# Interface edits in a minibinder against a DUF5348 domain-containing protein

The target is a DUF5348 domain-containing protein, and the sequence used here may represent a single domain of it.

Target sequence: MIIGIEKLSKEQKDLMFRTNELHTKCVGNDYKDGMKITKVWLDENNTVCVKLRNGEWYHYYENDTWA

Starting binder, 84 residues: GVERRAREMVEALSPEQREALRAYVRRVLGGAEVGKLSPREVRRLAARAVSFNPHLSPEEKEAAHAHFDASPEFAREFLKILLQ

Backbone model:
């Protein structure tokens, strides 16, 4: 269950999952479980932001990159 | 080591890619020092510079993001070398 997901549009949910999949492919197998999303919100620019199980958080951008 | 690998990434950039990254980083940093940024701040700065660079391919962006995610130390060295 992802806290805050009900606040996202369909397009924002699609972006969140698509970008998280690409992001997760960049880490080693032992770290992939930590990449699961626990919370999502929109910042002041309507950028999708995610908190991950490993405790870190990222902006997920429309061009399928993260920071 | 980390410094060598970061230098190799900077040296692989085209002049256009390098200048766009440098310009972005300088604009955001202003007068702040890379060495004083937190690990999260340094990773994010490097990642955003790459994300918004119009001269990097999607593949180049993904590779850079993977390095920065894995090592804030790599991101810090990348930024230091970029700004030289």
């Amino acid at each position: 269950m992802i806290i805050g997901i009900e606040k996202l549009s369909k397009e924002q949910k699609d972006l969140m999952f698509r970008t998280n999949e690409l992001h997760t492919k960049c880490v080693g197998n032992d770290y992939k479980d930590g990449m699961k999303i626990t919370k999502v919100w929109l910042d002041e620019n309507n950028t999708v932001c995610v908190k991950l199980r490993n405790g870190e958080w990222y902006h997920y951008y429309e061009n399928d990159t993260w920071a | 080591g980390v410094e060598r690998r970061a230098r190799e990434m900077v040296e692989a950039l085209s002049p256009e890619q390098r200048e766009a990254l440098r310009a972005y980083v300088r604009r955001v940093l202003g007068g702040a020092e890379v060495g004083k940024l937190s690990p999260r701040e340094v990773r994010r700065l490097a990642a955003r510079a790459v994300s918004f660079n119009p001269h990097l391919s999607p593949e180049e962006k993904e590779a850079a993001h993977a390095h920065f995610d894995a090592s804030p130390e790599f991101a810090r060295e990348f930024l230091k070398i970029l700004l030289q």

The target site combines a helix bearing H23 and C26 with strands that present E56, T65, A67 and the aromatic residues W57, Y58, H59, Y61 and W66. Helix 3 of the binder meets the strands through R40, R43, R44, A47, R48, S51 and F52. Helix 4 spans from the strands to the target helix through K61, E62, H65, A66 and D69.

All structures and binding effects described here are computed predictions, not measurements. Each design applies its edits to the best binder so far, called the incumbent, and is compared with it.

## E62→I

E62→I in the binder likely gives a far better binder than the starting incumbent. The helix 4 glutamate lies against target C26, whereas the isoleucine rests on target W66, and binder D69 gains contact with target Y58. A branched hydrocarbon plausibly suits this aromatic surface better than a carboxylate, which is costly to remove from water. The edit is carried forward.

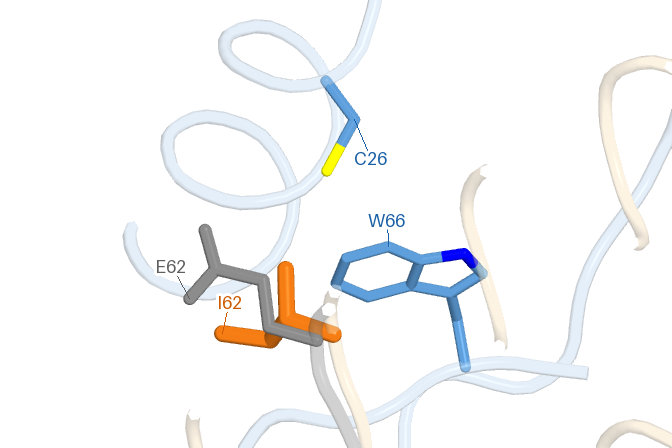
E62→I is shown with target C26 and W66, with the old side chain in gray, the new one in orange and target residues in blue. Throughout, dashed lines are the polar contacts of just the one model drawn; the text goes by what most predictions agree on, which may be fewer bonds.

## S51→L/K61→R

By the model's reckoning, the S51→L/K61→R variant is a much weaker binder than the incumbent. Binder S51 sits against target Y61 and hydrogen-bonds to target T65 and, through its backbone, to N63. Binder K61 also touches T65. The variant cannot be placed reliably on the target, so its contacts are unknown, and this design alone cannot separate the edits. Neither is kept.

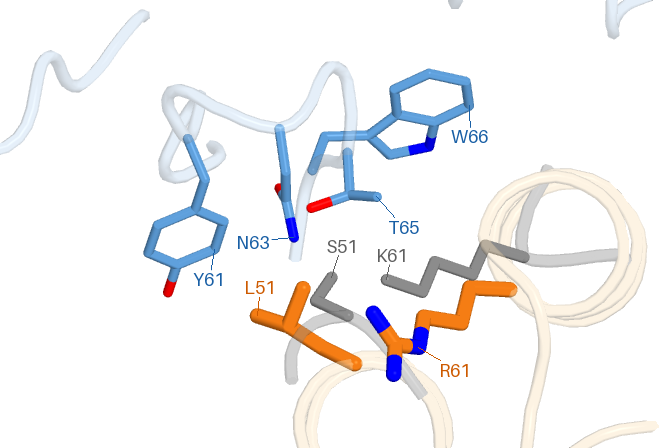
S51→L/K61→R is shown with target Y61, N63, T65 and W66.

## K61→R

In the K61→R variant, predicted recognition of the target is far poorer than in the incumbent. Arginine still touches target T65, but packing is lost between binder S51 and target Y61, binder I62 and target W66, and binder D69 and target Y58. The broader guanidinium group may shift how the helices sit, despite preserving the charge. K61 stays.

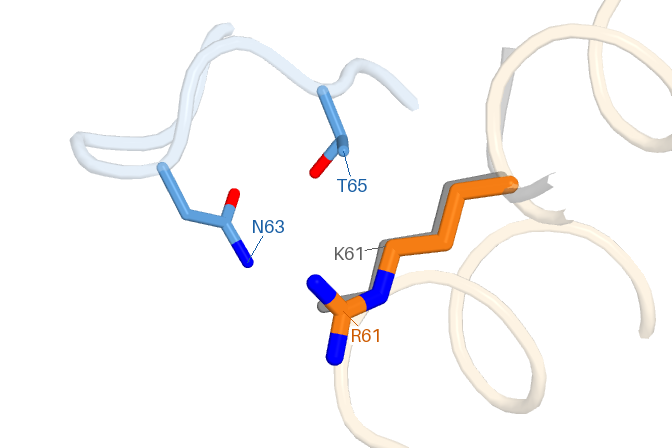
K61→R is shown with target N63 and T65.

## S51→Y

Per the model, S51→Y probably impairs recognition of the target severely. No dependable bound arrangement emerges. Serine fits among target Y61, N63 and T65, where a phenol ring probably lacks room and would hold its hydroxyl too far out to make the same hydrogen bond. The incumbent stands.

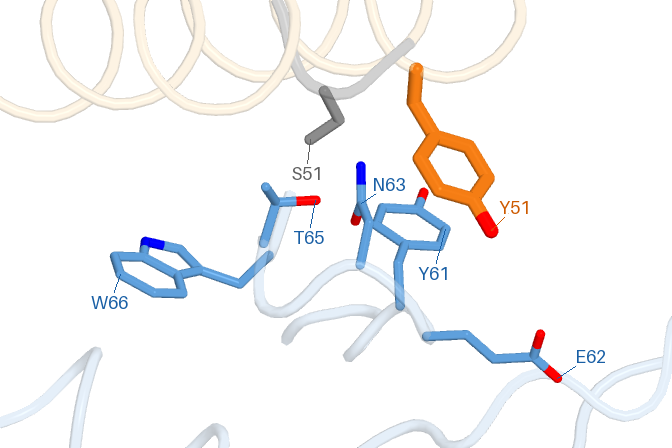
S51→Y is shown with target Y61, E62, N63, T65 and W66.

## K61→R/D69→E

K61→R/D69→E likely makes a far poorer binder than the incumbent. Binder D69, on helix 4, hydrogen-bonds to target H23 and W66 and lies against Y58, while the variant's placement is uncertain. A longer acid could misalign those bonds, but K61→R is damaging enough alone to account for the result. Both edits are dropped.

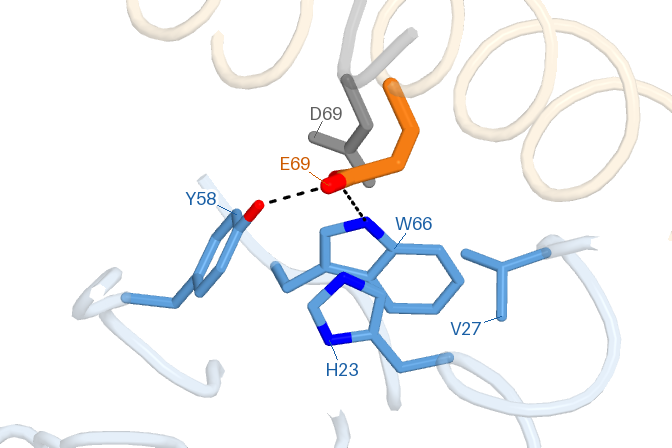
D69→E is shown with target H23, V27, Y58 and W66.

## S51→N/A66→F

The model rates the S51→N/A66→F variant a much weaker binder than the incumbent. Both edits enlarge small interface residues, the serine beside target Y61 and T65 and the alanine against target C26. Crowding at either is plausible, but without a trustworthy complex the cause remains open. Neither edit is retained.

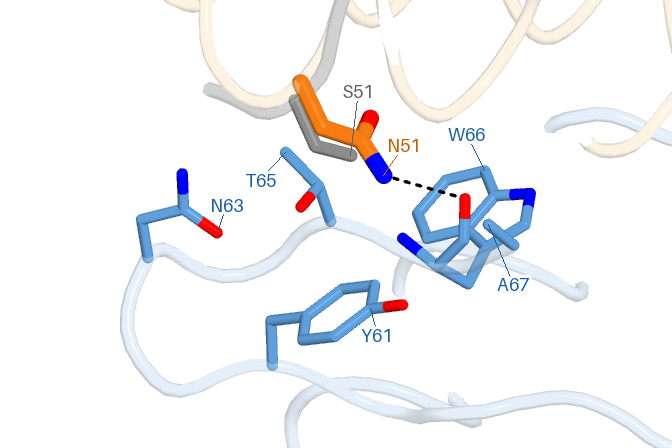
S51→N is shown with target Y61, N63, T65, W66 and A67.

## A64→P/D69→E

In the A64→P/D69→E variant, computed recognition is far poorer than in the incumbent. Its binding geometry is unresolved. Binder A64 makes no lasting contact with the target, but it lies within helix 4, where proline would remove a backbone hydrogen bond. Helix distortion, disturbed bonds to target H23 and W66, or both could be responsible. The incumbent is unchanged.

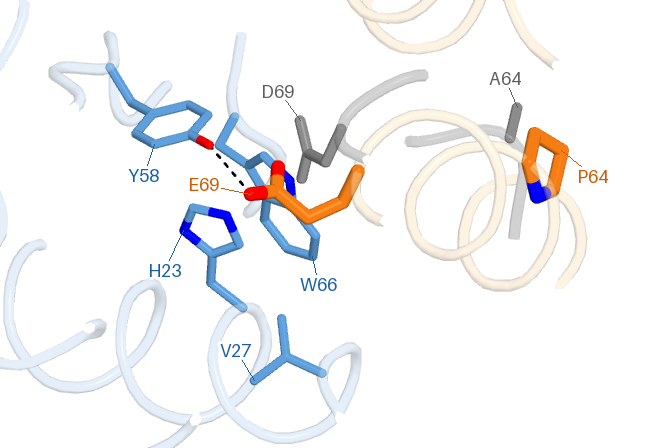
A64→P/D69→E is shown with target H23, V27, Y58 and W66.

## G1→S/A66→K

Per the model, G1→S/A66→K probably enhances recognition of the target. Binder position 1 has no persistent target contact as glycine or serine, while K66 lies against target C26 as the alanine does. Lysine's methylene chain may cover more of the target helix while leaving its charge in water. Location makes A66→K the likelier contributor, although no design isolates it. Both edits are carried forward.

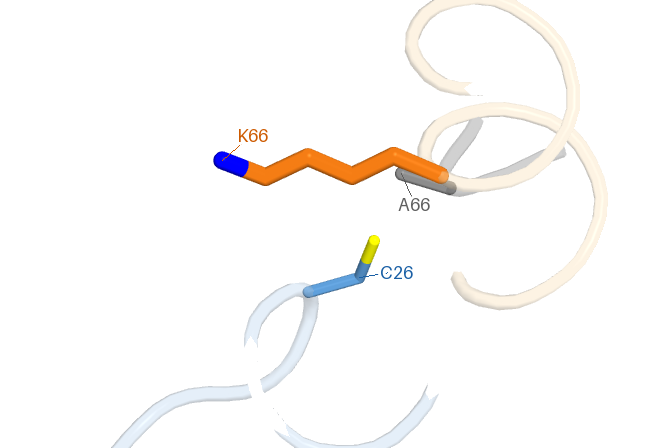
A66→K is shown with target C26.

## P58→L

P58→L in the binder likely yields a better binder than the incumbent. The proline, early in helix 4, does not consistently reach the target, whereas leucine rests against target D64. The longer side chain appears to extend the edge of the interface, perhaps by covering the nonpolar part of that aspartate. L58 joins the incumbent.

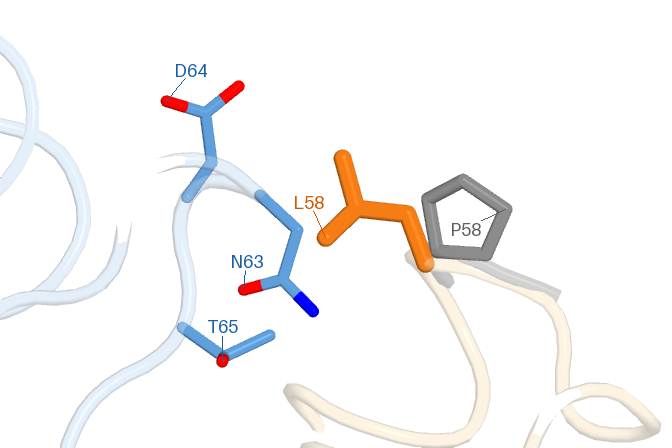
P58→L is shown with target N63, D64 and T65.

## V28→E/D69→A

By the model's reckoning, the V28→E/D69→A variant binds far more weakly than the incumbent. It has no well-defined position on the target. Alanine cannot supply the aspartate's hydrogen bonds to target H23 and W66. Binder V28 lies outside the interface on helix 2, where a new charge might disturb the fold, so either edit could matter. Both are discarded.

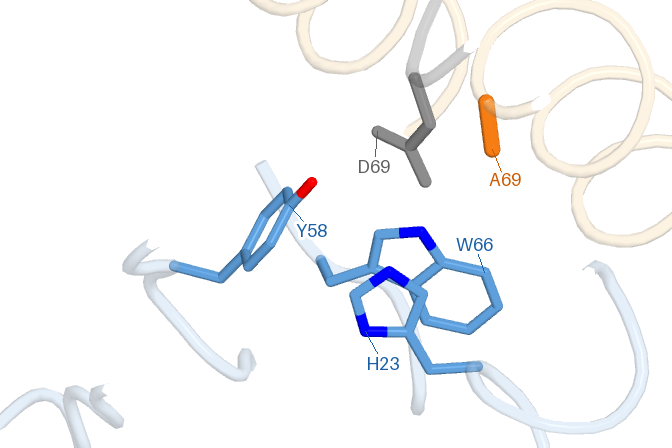
D69→A is shown with target H23, Y58 and W66.

## F52→M

In the F52→M variant, predicted recognition is about equal to that of the incumbent. Methionine takes over the phenylalanine's contact with target Y61, although binder R44 no longer touches target H59. A flexible nonpolar side chain thus seems able to stand in for the ring at this helix 3 position. With no clear gain, F52 stays.

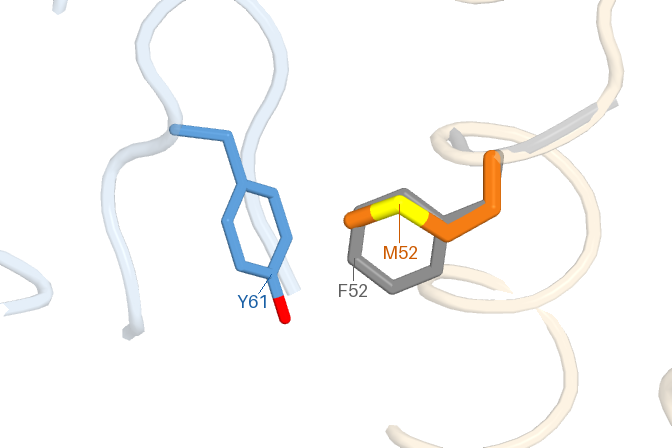
F52→M is shown with target Y61.

## R43→V/F52→E

Per the model, R43→V/F52→E probably impairs recognition greatly. Binder R43 forms a salt bridge with target E56 and lies against Y58, and binder F52 meets target Y61. Neither replacement holds a target contact. Binder R44 and R48 also lose touch with target H59, and binder D69 with target Y58. Lost charge pairing and lost nonpolar packing may both contribute, and the edits are set aside.

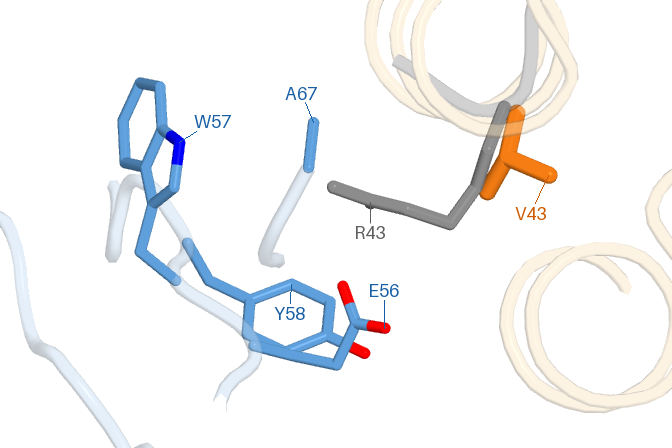
R43→V is shown with target E56, W57, Y58 and A67.

## R44→L/F52→L

R44→L/F52→L likely produces a far poorer binder than the incumbent. Binder R44 lies across target W57, H59 and A67 and hydrogen-bonds to the backbone of W57 and A67, which a leucine side chain cannot do. Leucine at binder position 52 may also fit target Y61 less well. The modelled complex is too uncertain to distinguish these explanations, and neither edit is kept.

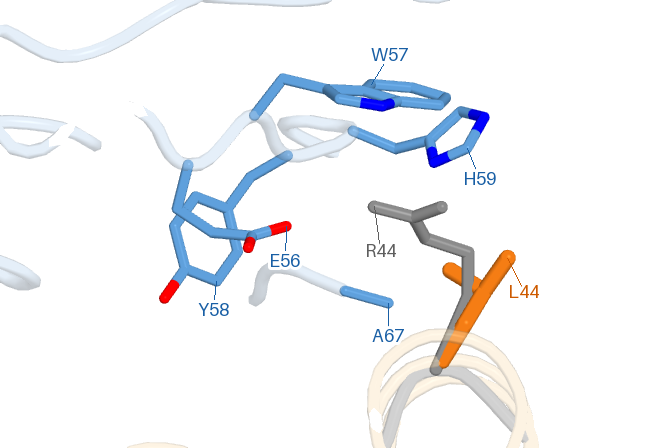
R44→L is shown with target E56, W57, Y58, H59 and A67, with the variant superimposed on the incumbent's pose.

## R44→H/A47→N

The model rates the R44→H/A47→N variant a stronger binder than the incumbent. Histidine gives up target W57 but still lies against H59 and A67 and bonds to the A67 backbone. Asparagine, like alanine, touches target A67. Binder R43 gains a hydrogen bond to the backbone of target W57, and binder S51 to that of target W66, while binder R48 loses its bond to target H59.

Helix 3 may now sit more favorably along the strands, although neither edit can be credited alone. Both are carried forward.

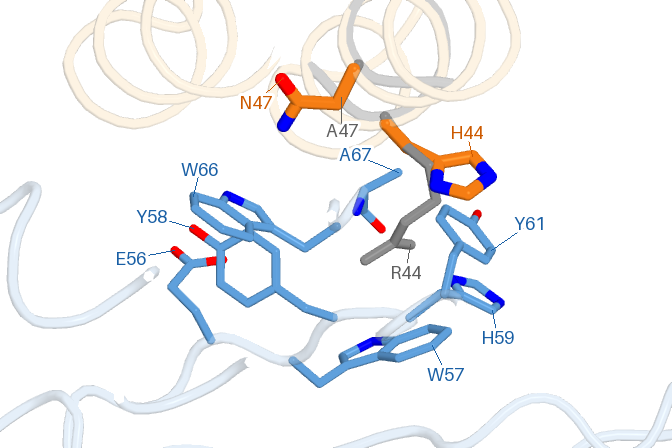
R44→H/A47→N is shown with target E56, W57, Y58, H59, Y61, W66 and A67.

## N47→I

In the N47→I variant, modelled recognition is far poorer than in the incumbent. No credible bound arrangement is found. Alanine and asparagine both fit against target A67, so polarity does not seem essential, and isoleucine's bulk near the backbone may instead keep helix 3 from approaching closely. N47 stays.

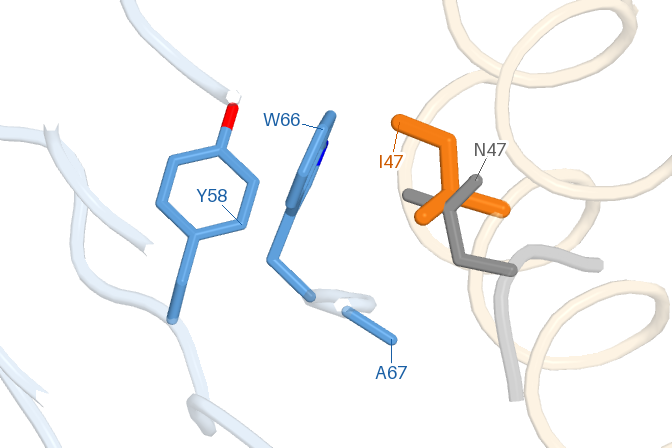
N47→I is shown with target Y58, W66 and A67.

## R43→P

Per the model, R43→P probably impairs recognition sharply. Proline retains none of the arginine's contacts with target E56, W57 and Y58. Binder R48 trades its hydrogen bond to target Y61 for contact with A67, and binder D69 parts from target Y58. Proline may also distort helix 3, compounding these losses. The edit is rejected.

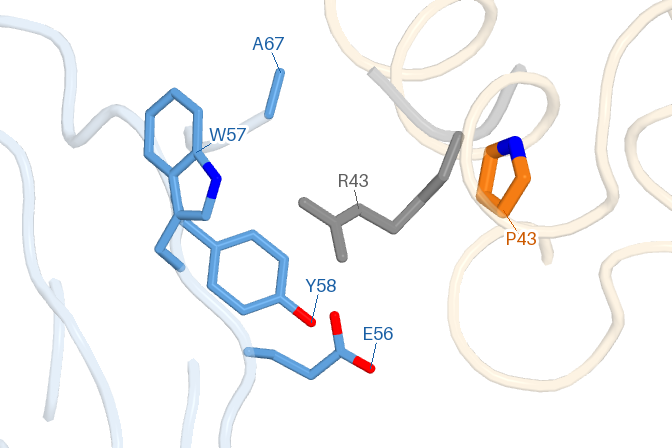
R43→P is shown with target E56, W57, Y58 and A67.

## R43→V/S51→A

R43→V/S51→A in the binder likely gives a far poorer binder than the incumbent. Valine does not engage the target. Alanine touches target Y61 and T65 and keeps the backbone bond to N63, but lacks the hydroxyl that bonds to T65 and the W66 backbone. Binder R48 gains contact with target A67, while binder D69 loses target Y58. Both edits remove polar interactions, and neither is kept.

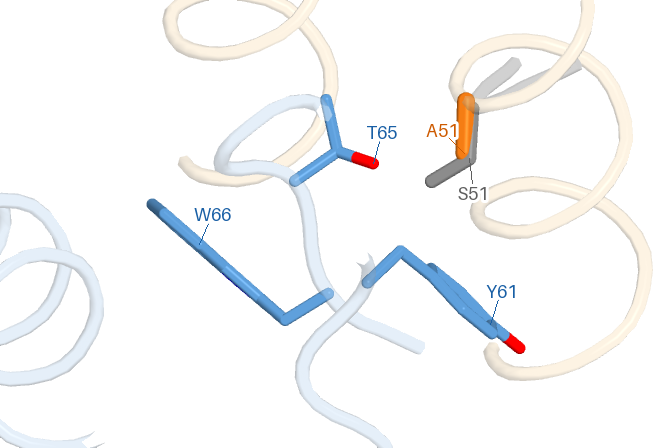
S51→A is shown with target Y61, T65 and W66.

## R43→V

By the model's reckoning, the R43→V variant is a weaker binder than the incumbent. The short side chain forfeits the salt bridge to target E56, the bond to the W57 backbone and the packing against Y58. Binder R48 again picks up target A67, and binder D69 loses target Y58.

The penalty is milder than with R43→V/S51→A, suggesting that the serine hydroxyl contributes in its own right. It is also milder than with R43→P, consistent with an added backbone cost for proline. R43 stays.

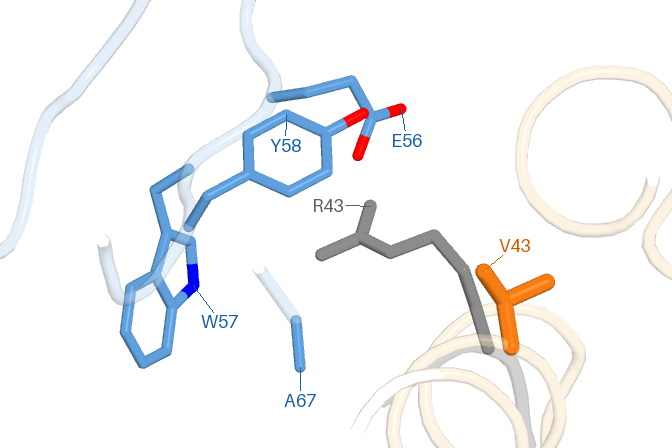
R43→V is shown with target E56, W57, Y58 and A67.

## G1→S/R44→H/A47→N/P58→L/E62→I/A66→K

The best design overall carries G1→S/R44→H/A47→N/P58→L/E62→I/A66→K. It is predicted to bind far better than the starting design, and its interface is modelled with confidence.

Final sequence: SVERRAREMVEALSPEQREALRAYVRRVLGGAEVGKLSPREVRHLANRAVSFNPHLSLEEKIAAHKHFDASPEFAREFLKILLQ

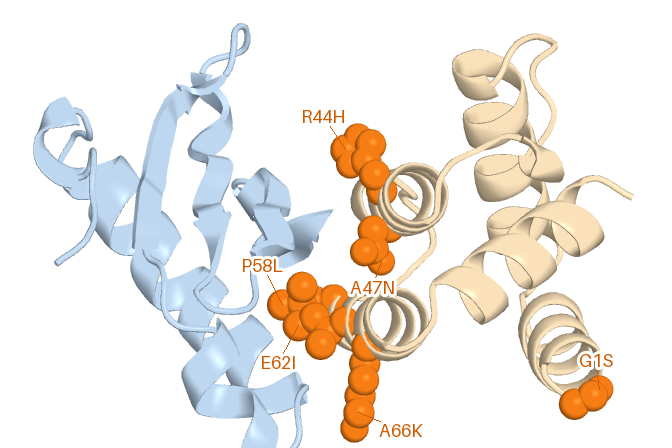
The whole final complex is shown with the target in pale blue, the binder in pale orange and the side chains that differ from the start as orange spheres.

## What the predictions favor

On binder helix 3, the predictions favor polar side chains that bond to the target strands, including their backbone. Arginine at position 43 supplies the reach and charge to engage target E56, W57 and Y58. Binder H44 and N47 are favored as a pair over target A67. Position 51 favors serine, which is small and bonds to target T65 and W66. Target Y61 takes a hydrogen bond from binder R48 and nonpolar packing from position 52, where phenylalanine and methionine perform similarly.

On binder helix 4, the predictions favor added hydrocarbon contact, with isoleucine at 62 against target W66 and leucine at 58 against target D64. Lysine is preferred at 61 beside target T65, and probably at 66 beside target C26. Binder D69 appears worth preserving for its bonds to target H23 and W66, although it is only ever changed alongside another edit.

The clearest things to avoid in the binder are valine or proline at 43, isoleucine at 47, a bulky residue at 51 and arginine at 61. Leucine at 44, glutamate at 28 or 52, proline at 64 and phenylalanine at 66 are suspect only from paired edits. Overall, the predictions favor extra nonpolar packing from helix 4, combined with a close, hydrogen-bonded fit of helix 3 along the strands.